# Designing a minibinder against a RimI-like acetylase

The site on this target, a ribosomal protein S18 acetylase RimI-like enzyme from Flavobacteriaceae, poses a problem of mixed chemistry. Aromatic and aliphatic side chains lie among arginines, aspartates and amides, so a binder has to cover greasy surface while leaving the neighbouring polar groups with partners. All structures and binding outcomes here come from computer prediction, not from measurement.

Target sequence: MKSIKNITAEETYSIRKEVLRKGIDLPYEFNGDFDKDTFHLGAYKNGELVGVVSFMRVKCDSLKGNQYQLRGMATLSKARGLGFGRLLINTATNELKKKEVDFIWCNAREVALKFYENNGFKILGDSFEIDKVGTHFKMYKNLNL

Starting design, a 63-residue minibinder: NSNEGMFSEEQKRDGRNLYRKLKAQGKSEREIKRILYRKLSKKFNLDDAEALALILVIKEMVS

In silico complex, binder last:
């Protein structure tokens, strides 16, 4: 059984640490985690938390209107390919439409490009590089379509 | 495809100044990266990718 729930910032830490900080000496607490307008979603498989994502009220200069930034999308390896990422994005899309948000945007690793494109995101501008991590793309999803 | 165009002069200047301050204090490159990440991401509200890209730009500026 698959479900999505609003969770606390602290409830994201275990999966952020395992997926996004494996072998990386950087904080898994993100700036903005406790801001009033920030929210976090958890994906559950049979009652077990297997995926997380956070949304923060951060503006991308290239987009006009109300915006949220997607940060910290992470799914446990054992739960990948089972539709949890799509379910997280669809749930967030519905929540953000209720808030009259016009765009979701993110900085996506190249390996996730197809995933985001399949979920309604488009590339915005040029690629950029992070040493030892690889090529990244800023991407956006128009919520008024 | 350039990280240089992503960041304002303020972001680059603040990062360089902080790097040099920490270097003068005898901090290791590992410690400097961790402090830059934390302080710059907070000041400029950057996510992981943006913070790490800015750190790469700063390191190129000071090398």

Each candidate makes one change to the working design, the best so far, and is compared with it.

## Helix 1 and the region around the helix 2–3 loop

Changing binder leucine 22 to alanine is predicted to be harmless, with about the same ranking. Neither side chain keeps up any contact with the target from this spot in helix 1. With no gain, Leu22 stays.

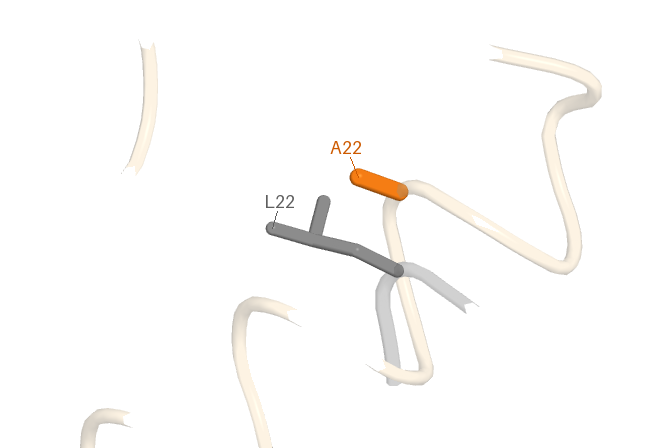
Leucine 22 to alanine, with the old side chain gray and the new one orange; target residues, blue in the close-ups, are too distant to be drawn here. In every panel, a dashed line is a polar contact in that particular model; some don't hold up in repeat predictions, and the text doesn't count them.

Leucine 46 to phenylalanine, in the loop before helix 3, gives a better predicted binder. Both residues only graze target Arg71, and binder Glu50 loses some packing against target Asn107, so the contacts do not explain the gain. Phe46 joins the working design.

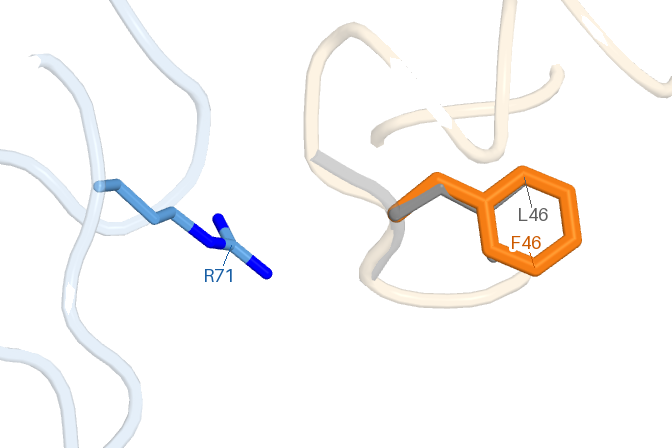
Leucine 46 to phenylalanine, beside target Arg71.

With leucine 52 changed to valine, the candidate ranks far lower and cannot be placed reliably on the target. From helix 3, Leu52 rests against target Leu26 and Ile130. Valine is shorter and less suited to a helix, so it may fail to fill this hydrophobic space.

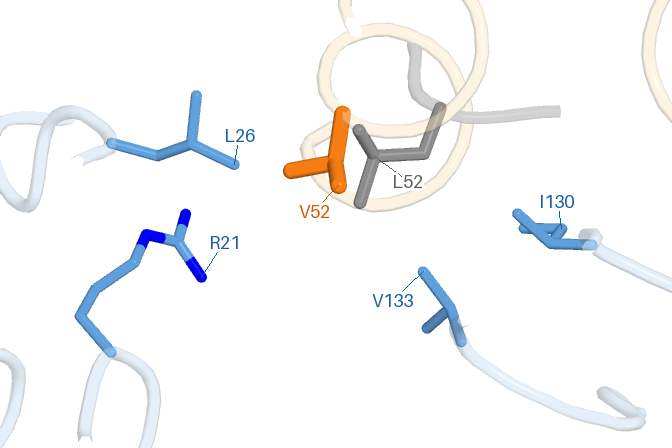
Leucine 52 to valine, with target Arg21, Leu26, Ile130 and Val133.

Phenylalanine 46 to tyrosine is predicted to be very harmful. The light touch of Phe46 on target Arg71 gives way to a complex with no dependable arrangement. Only a hydroxyl is added, and since leucine also serves here, the position may need a wholly nonpolar side chain.

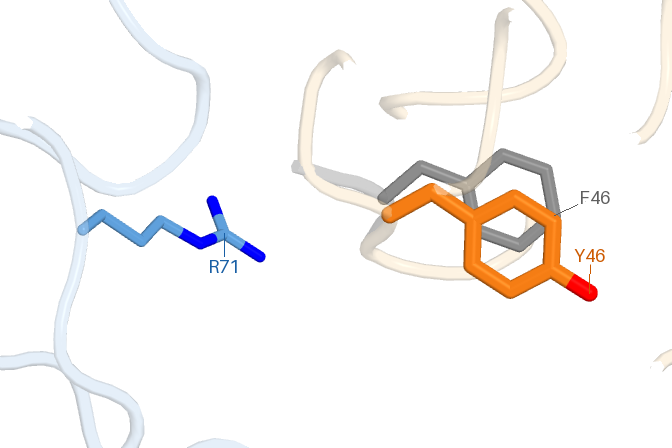
Phenylalanine 46 to tyrosine, next to target Arg71.

## Helix 3 and the target's strands

Changing glutamate 50 to aspartate makes a much poorer predicted binder, whose placement is uncertain. Glu50 hydrogen-bonds to target Asn107. Aspartate keeps the charge but is one methylene shorter, which suggests that reach matters.

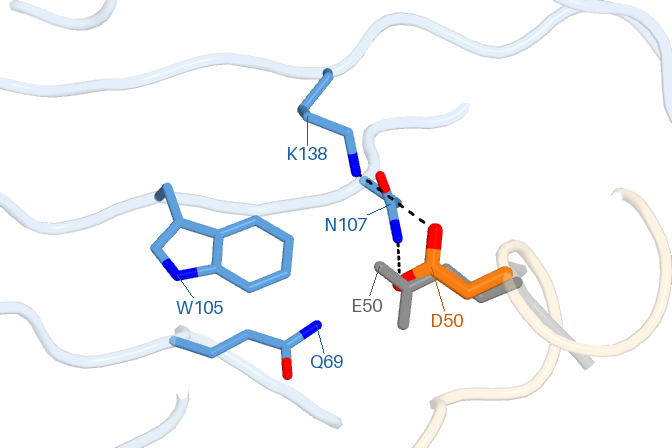
Glutamate 50 to aspartate, among target Gln69, Trp105, Asn107 and Lys138.

Glutamate 50 to arginine also ranks far lower, again without a trustworthy binding position. Arginine has ample length, but it replaces a hydrogen-bond acceptor with a bulky, positive donor, probably a poor substitute beside target Asn107.

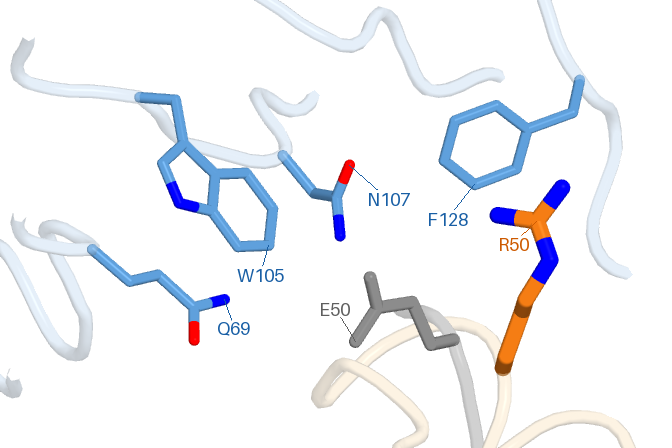
Glutamate 50 to arginine, with target Gln69, Trp105, Asn107 and Phe128.

Further along helix 3, leucine 56 to glutamine is predicted to be helpful. Leucine lies against target Ile130 and Asp131. Glutamine keeps the Asp131 contact and hydrogen-bonds to the backbone of target Glu129 and Asp131, while binder Ala49 gains contact with target His136. An amide seems to suit this exposed backbone, to which leucine offers no partner. Gln56 is carried forward alongside Phe46.

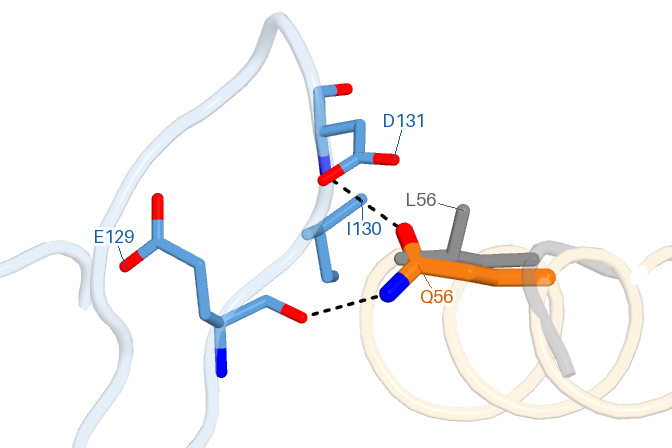
Leucine 56 to glutamine, beside target Glu129, Ile130 and Asp131.

The candidate changing glutamine 56 to arginine ranks lower. Arginine lies along target Glu129 and Asp131 and forms a salt bridge with the latter, but the backbone hydrogen bonds disappear. Binder Asn3 gains packing against Glu129, while Ala49 parts from target His136. An exposed charge pair apparently does not make up for the losses.

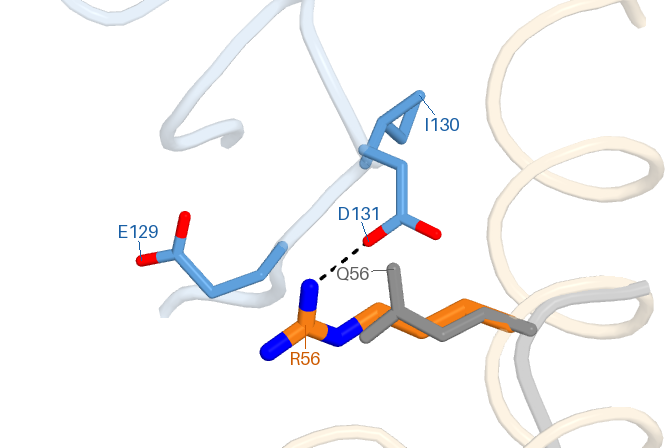
Glutamine 56 to arginine, with target Glu129, Ile130 and Asp131.

Glutamate 50 to isoleucine yields a poorer predicted binder. The hydrogen bond to target Asn107 is traded for packing against Asn107 and Phe128, and binder Gln56 loses its bond to the target's Glu129 backbone. That packing may be why isoleucine costs less than aspartate or arginine, though none matches glutamate.

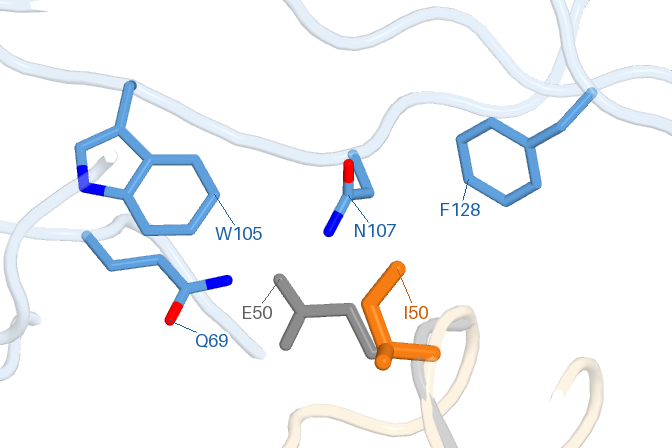
Glutamate 50 to isoleucine, among target Gln69, Trp105, Asn107 and Phe128.

Alanine 53 to leucine leaves the ranking essentially unchanged. The larger side chain keeps alanine's contact with target Ile130 and reaches Phe128 too. However, binder Asn3 and Arg34 lose their hydrogen bonds to the backbone of target Glu129 and Asp25, respectively, and binder Ala49 leaves target His136. Gains and losses may cancel, and Ala53 remains.

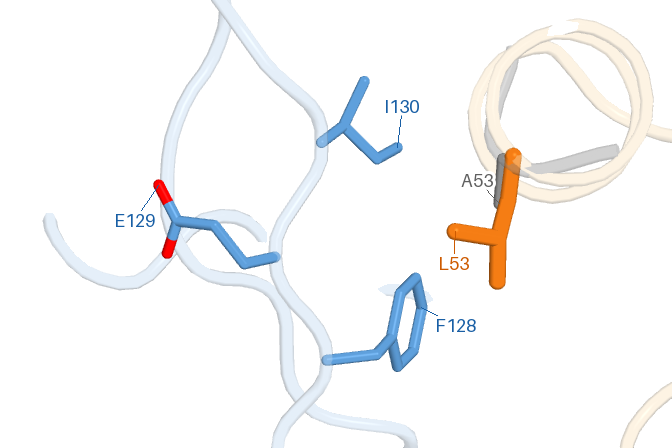
Alanine 53 to leucine, near target Phe128, Glu129 and Ile130.

## The end of helix 2 and the adjoining loop

Serine 41 to methionine is predicted to be harmful. The backbone of Ser41 hydrogen-bonds to target Asn31, whereas methionine leans on target Phe30 and lacks that bond. Binder Asn45 also loses a hydrogen bond to target Arg71, and binder Ala49 draws away from target Asn107 and His136. The extra bulk may shift the binder on the site.

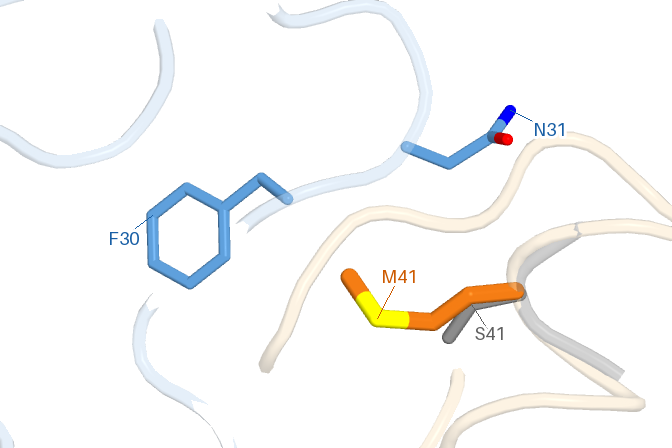
Serine 41 to methionine, beside target Phe30 and Asn31.

Changing aspartate 47 to tryptophan produces a far poorer predicted binder, with no credible docked structure. From the loop, Asp47 hydrogen-bonds to target Gln69 and Asn107 and nestles against Arg71 and Asn107. A large indole probably neither fits this polar niche nor replaces the carboxylate.

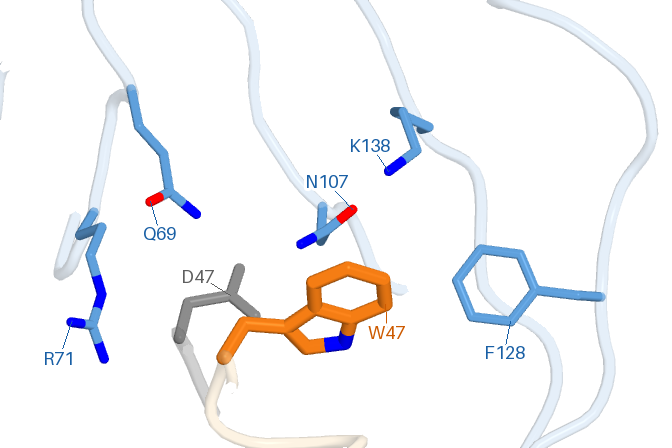
Aspartate 47 to tryptophan, with target Gln69, Arg71, Asn107, Phe128 and Lys138.

## The face of helix 3 and its approach

Glutamine 56 to histidine ranks lower. Histidine still touches target Asp131 but makes none of glutamine's backbone hydrogen bonds, and binder Ala49 loses target His136. The ring is polar, but it may be too rigid to present its donor and acceptor where they are needed.

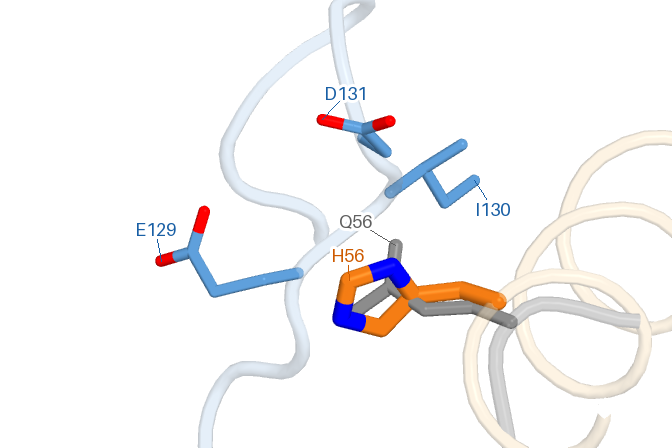
Glutamine 56 to histidine, near target Glu129, Ile130 and Asp131.

Glutamine 56 to lysine is likewise predicted to be harmful. Like arginine, lysine contacts target Glu129 and Asp131 and pairs with the Asp131 carboxylate, while the backbone bonds and the contact between binder Ala49 and target His136 are lost. Acidic neighbours make a positive charge look attractive, but the comparisons suggest that bonding to the backbone counts for more.

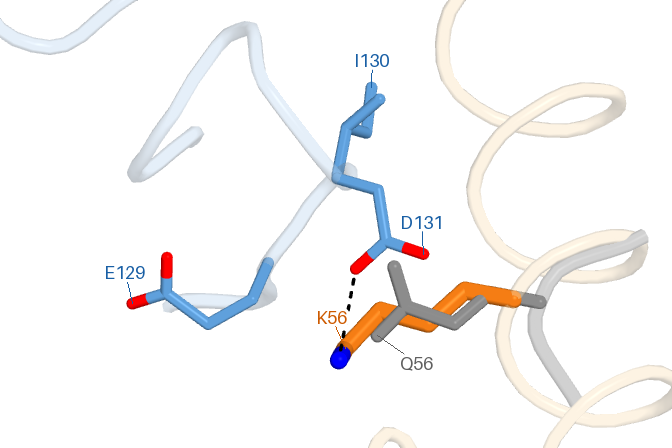
Glutamine 56 to lysine, alongside target Glu129, Ile130 and Asp131.

With alanine 49 changed to histidine, the candidate ranks much lower. Histidine keeps alanine's contacts with target Asn107, Phe128 and His136, and adds hydrogen bonds to His136 and the Asn107 backbone. Binder Gln56 also gains contact with target Ile130. These additions do not account for the drop; perhaps the ring crowds, or buries polar atoms in, a space suited to a methyl group.

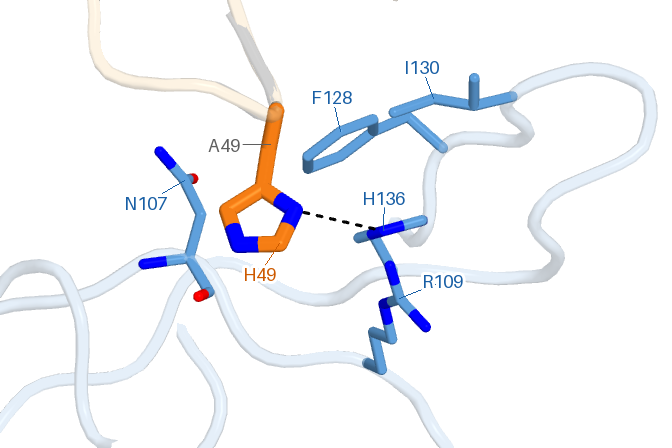
Alanine 49 to histidine, among target Asn107, Arg109, Phe128, Ile130 and His136.

Aspartate 47 to glutamine is predicted to be severely harmful and leaves the binding arrangement unresolved. Glutamine could in principle hydrogen-bond to target Gln69 and Asn107 as aspartate does, but it is longer and neutral. Together with the tryptophan result, this suggests a need for small size, negative charge near target Arg71, or both.

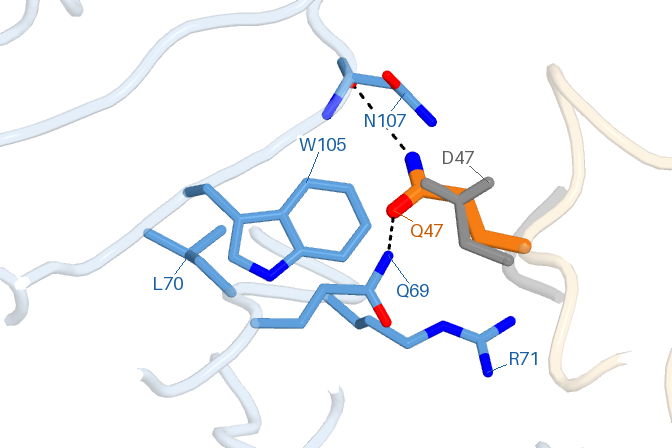
Aspartate 47 to glutamine, with target Gln69, Leu70, Arg71, Trp105 and Asn107.

## Helix 2 and the N-terminal loop

A poorer predicted binder results from changing tyrosine 37 to isoleucine. Tyr37 covers target Leu26 and Pro27 and hydrogen-bonds to Arg21, while isoleucine retains only Leu26. Binder Arg34 and Asn45 also lose hydrogen bonds to the target's Asp25 backbone and Arg71, respectively, and binder Ala49 slips off target Asn107. This patch seems to favor a broad ring with a polar tip.

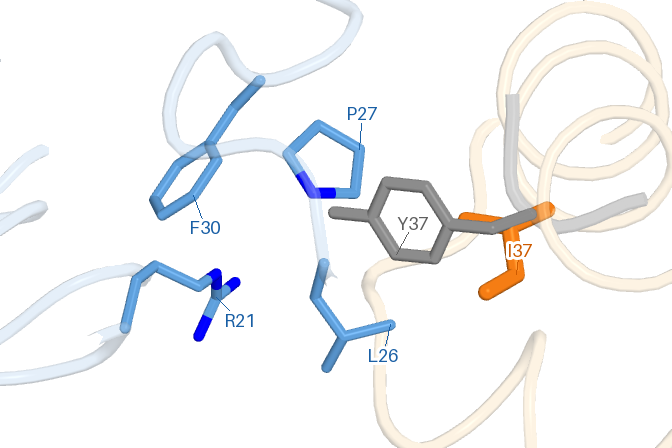
Tyrosine 37 to isoleucine, beside target Arg21, Leu26, Pro27 and Phe30.

Asparagine 3 to tyrosine ranks lower. The hydrogen bond from this N-terminal loop position to the backbone of target Glu129 survives, and the ring adds contact with target Phe128. Nothing in those contacts explains the decline, and Asn3 is retained.

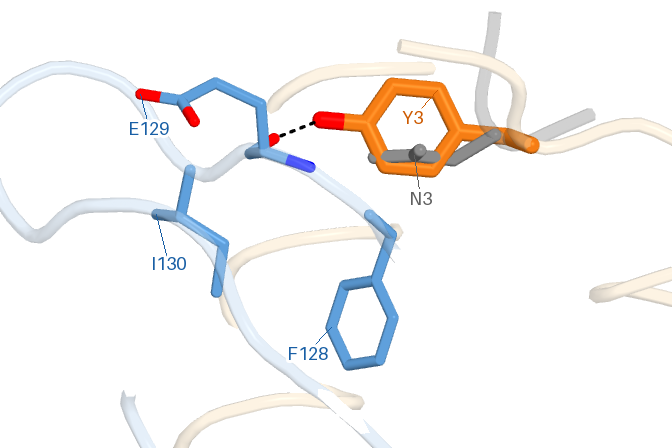
Asparagine 3 to tyrosine, near target Phe128, Glu129 and Ile130.

## The interface as a whole

The best design overall carries leucine 46 to phenylalanine and leucine 56 to glutamine. It is a far better predicted binder than the starting design, and its interface is modelled with confidence.

Final sequence: NSNEGMFSEEQKRDGRNLYRKLKAQGKSEREIKRILYRKLSKKFNFDDAEALALIQVIKEMVS

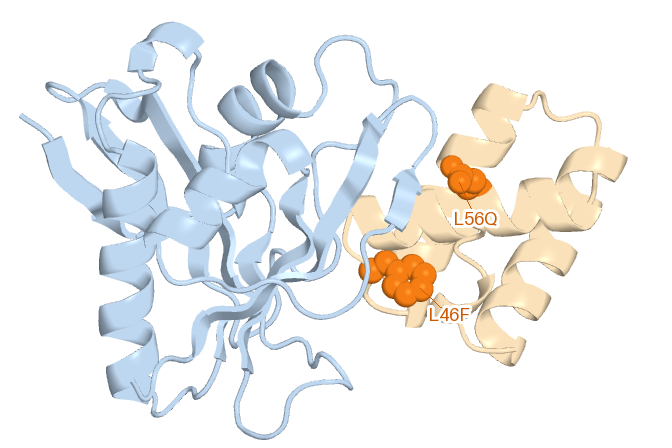
The final complex, with the target pale blue, the binder pale orange and the side chains that differ from the start as orange spheres.

The predictions favor a closely fitted polar core. Binder Asp47 and Glu50 engage target Asn107, with Asp47 also meeting Gln69 and Arg71, and every replacement tried at either position ranks lower. Beside them, they favor a small alanine at 49, a nonpolar phenylalanine at 46 and a full-length leucine at 52 against target Ile130. Position 53 accepts alanine or leucine.

Around that core, the predictions favor glutamine at 56 for the backbone of target Glu129 and Asp131, tyrosine at 37 for target Arg21, Leu26 and Pro27, and the smaller polar residues at 3 and 41. Other modelled contacts are untested by any change: binder Arg30 and Arg34 pair with target Asp25, binder Asp48 with target Arg21, binder Asn45 bonds to target Asn31 and Arg71, and binder Met6 rests on target Phe128.

The changes to avoid, by these predictions, are added bulk at 47 or 49, a hydroxyl on the ring at 46, a shorter side chain at 50 or 52, and a positive charge at 50 or 56. On this target, new contacts are a poor guide unless the side chain also fits its space and preserves the hydrogen bonds around it.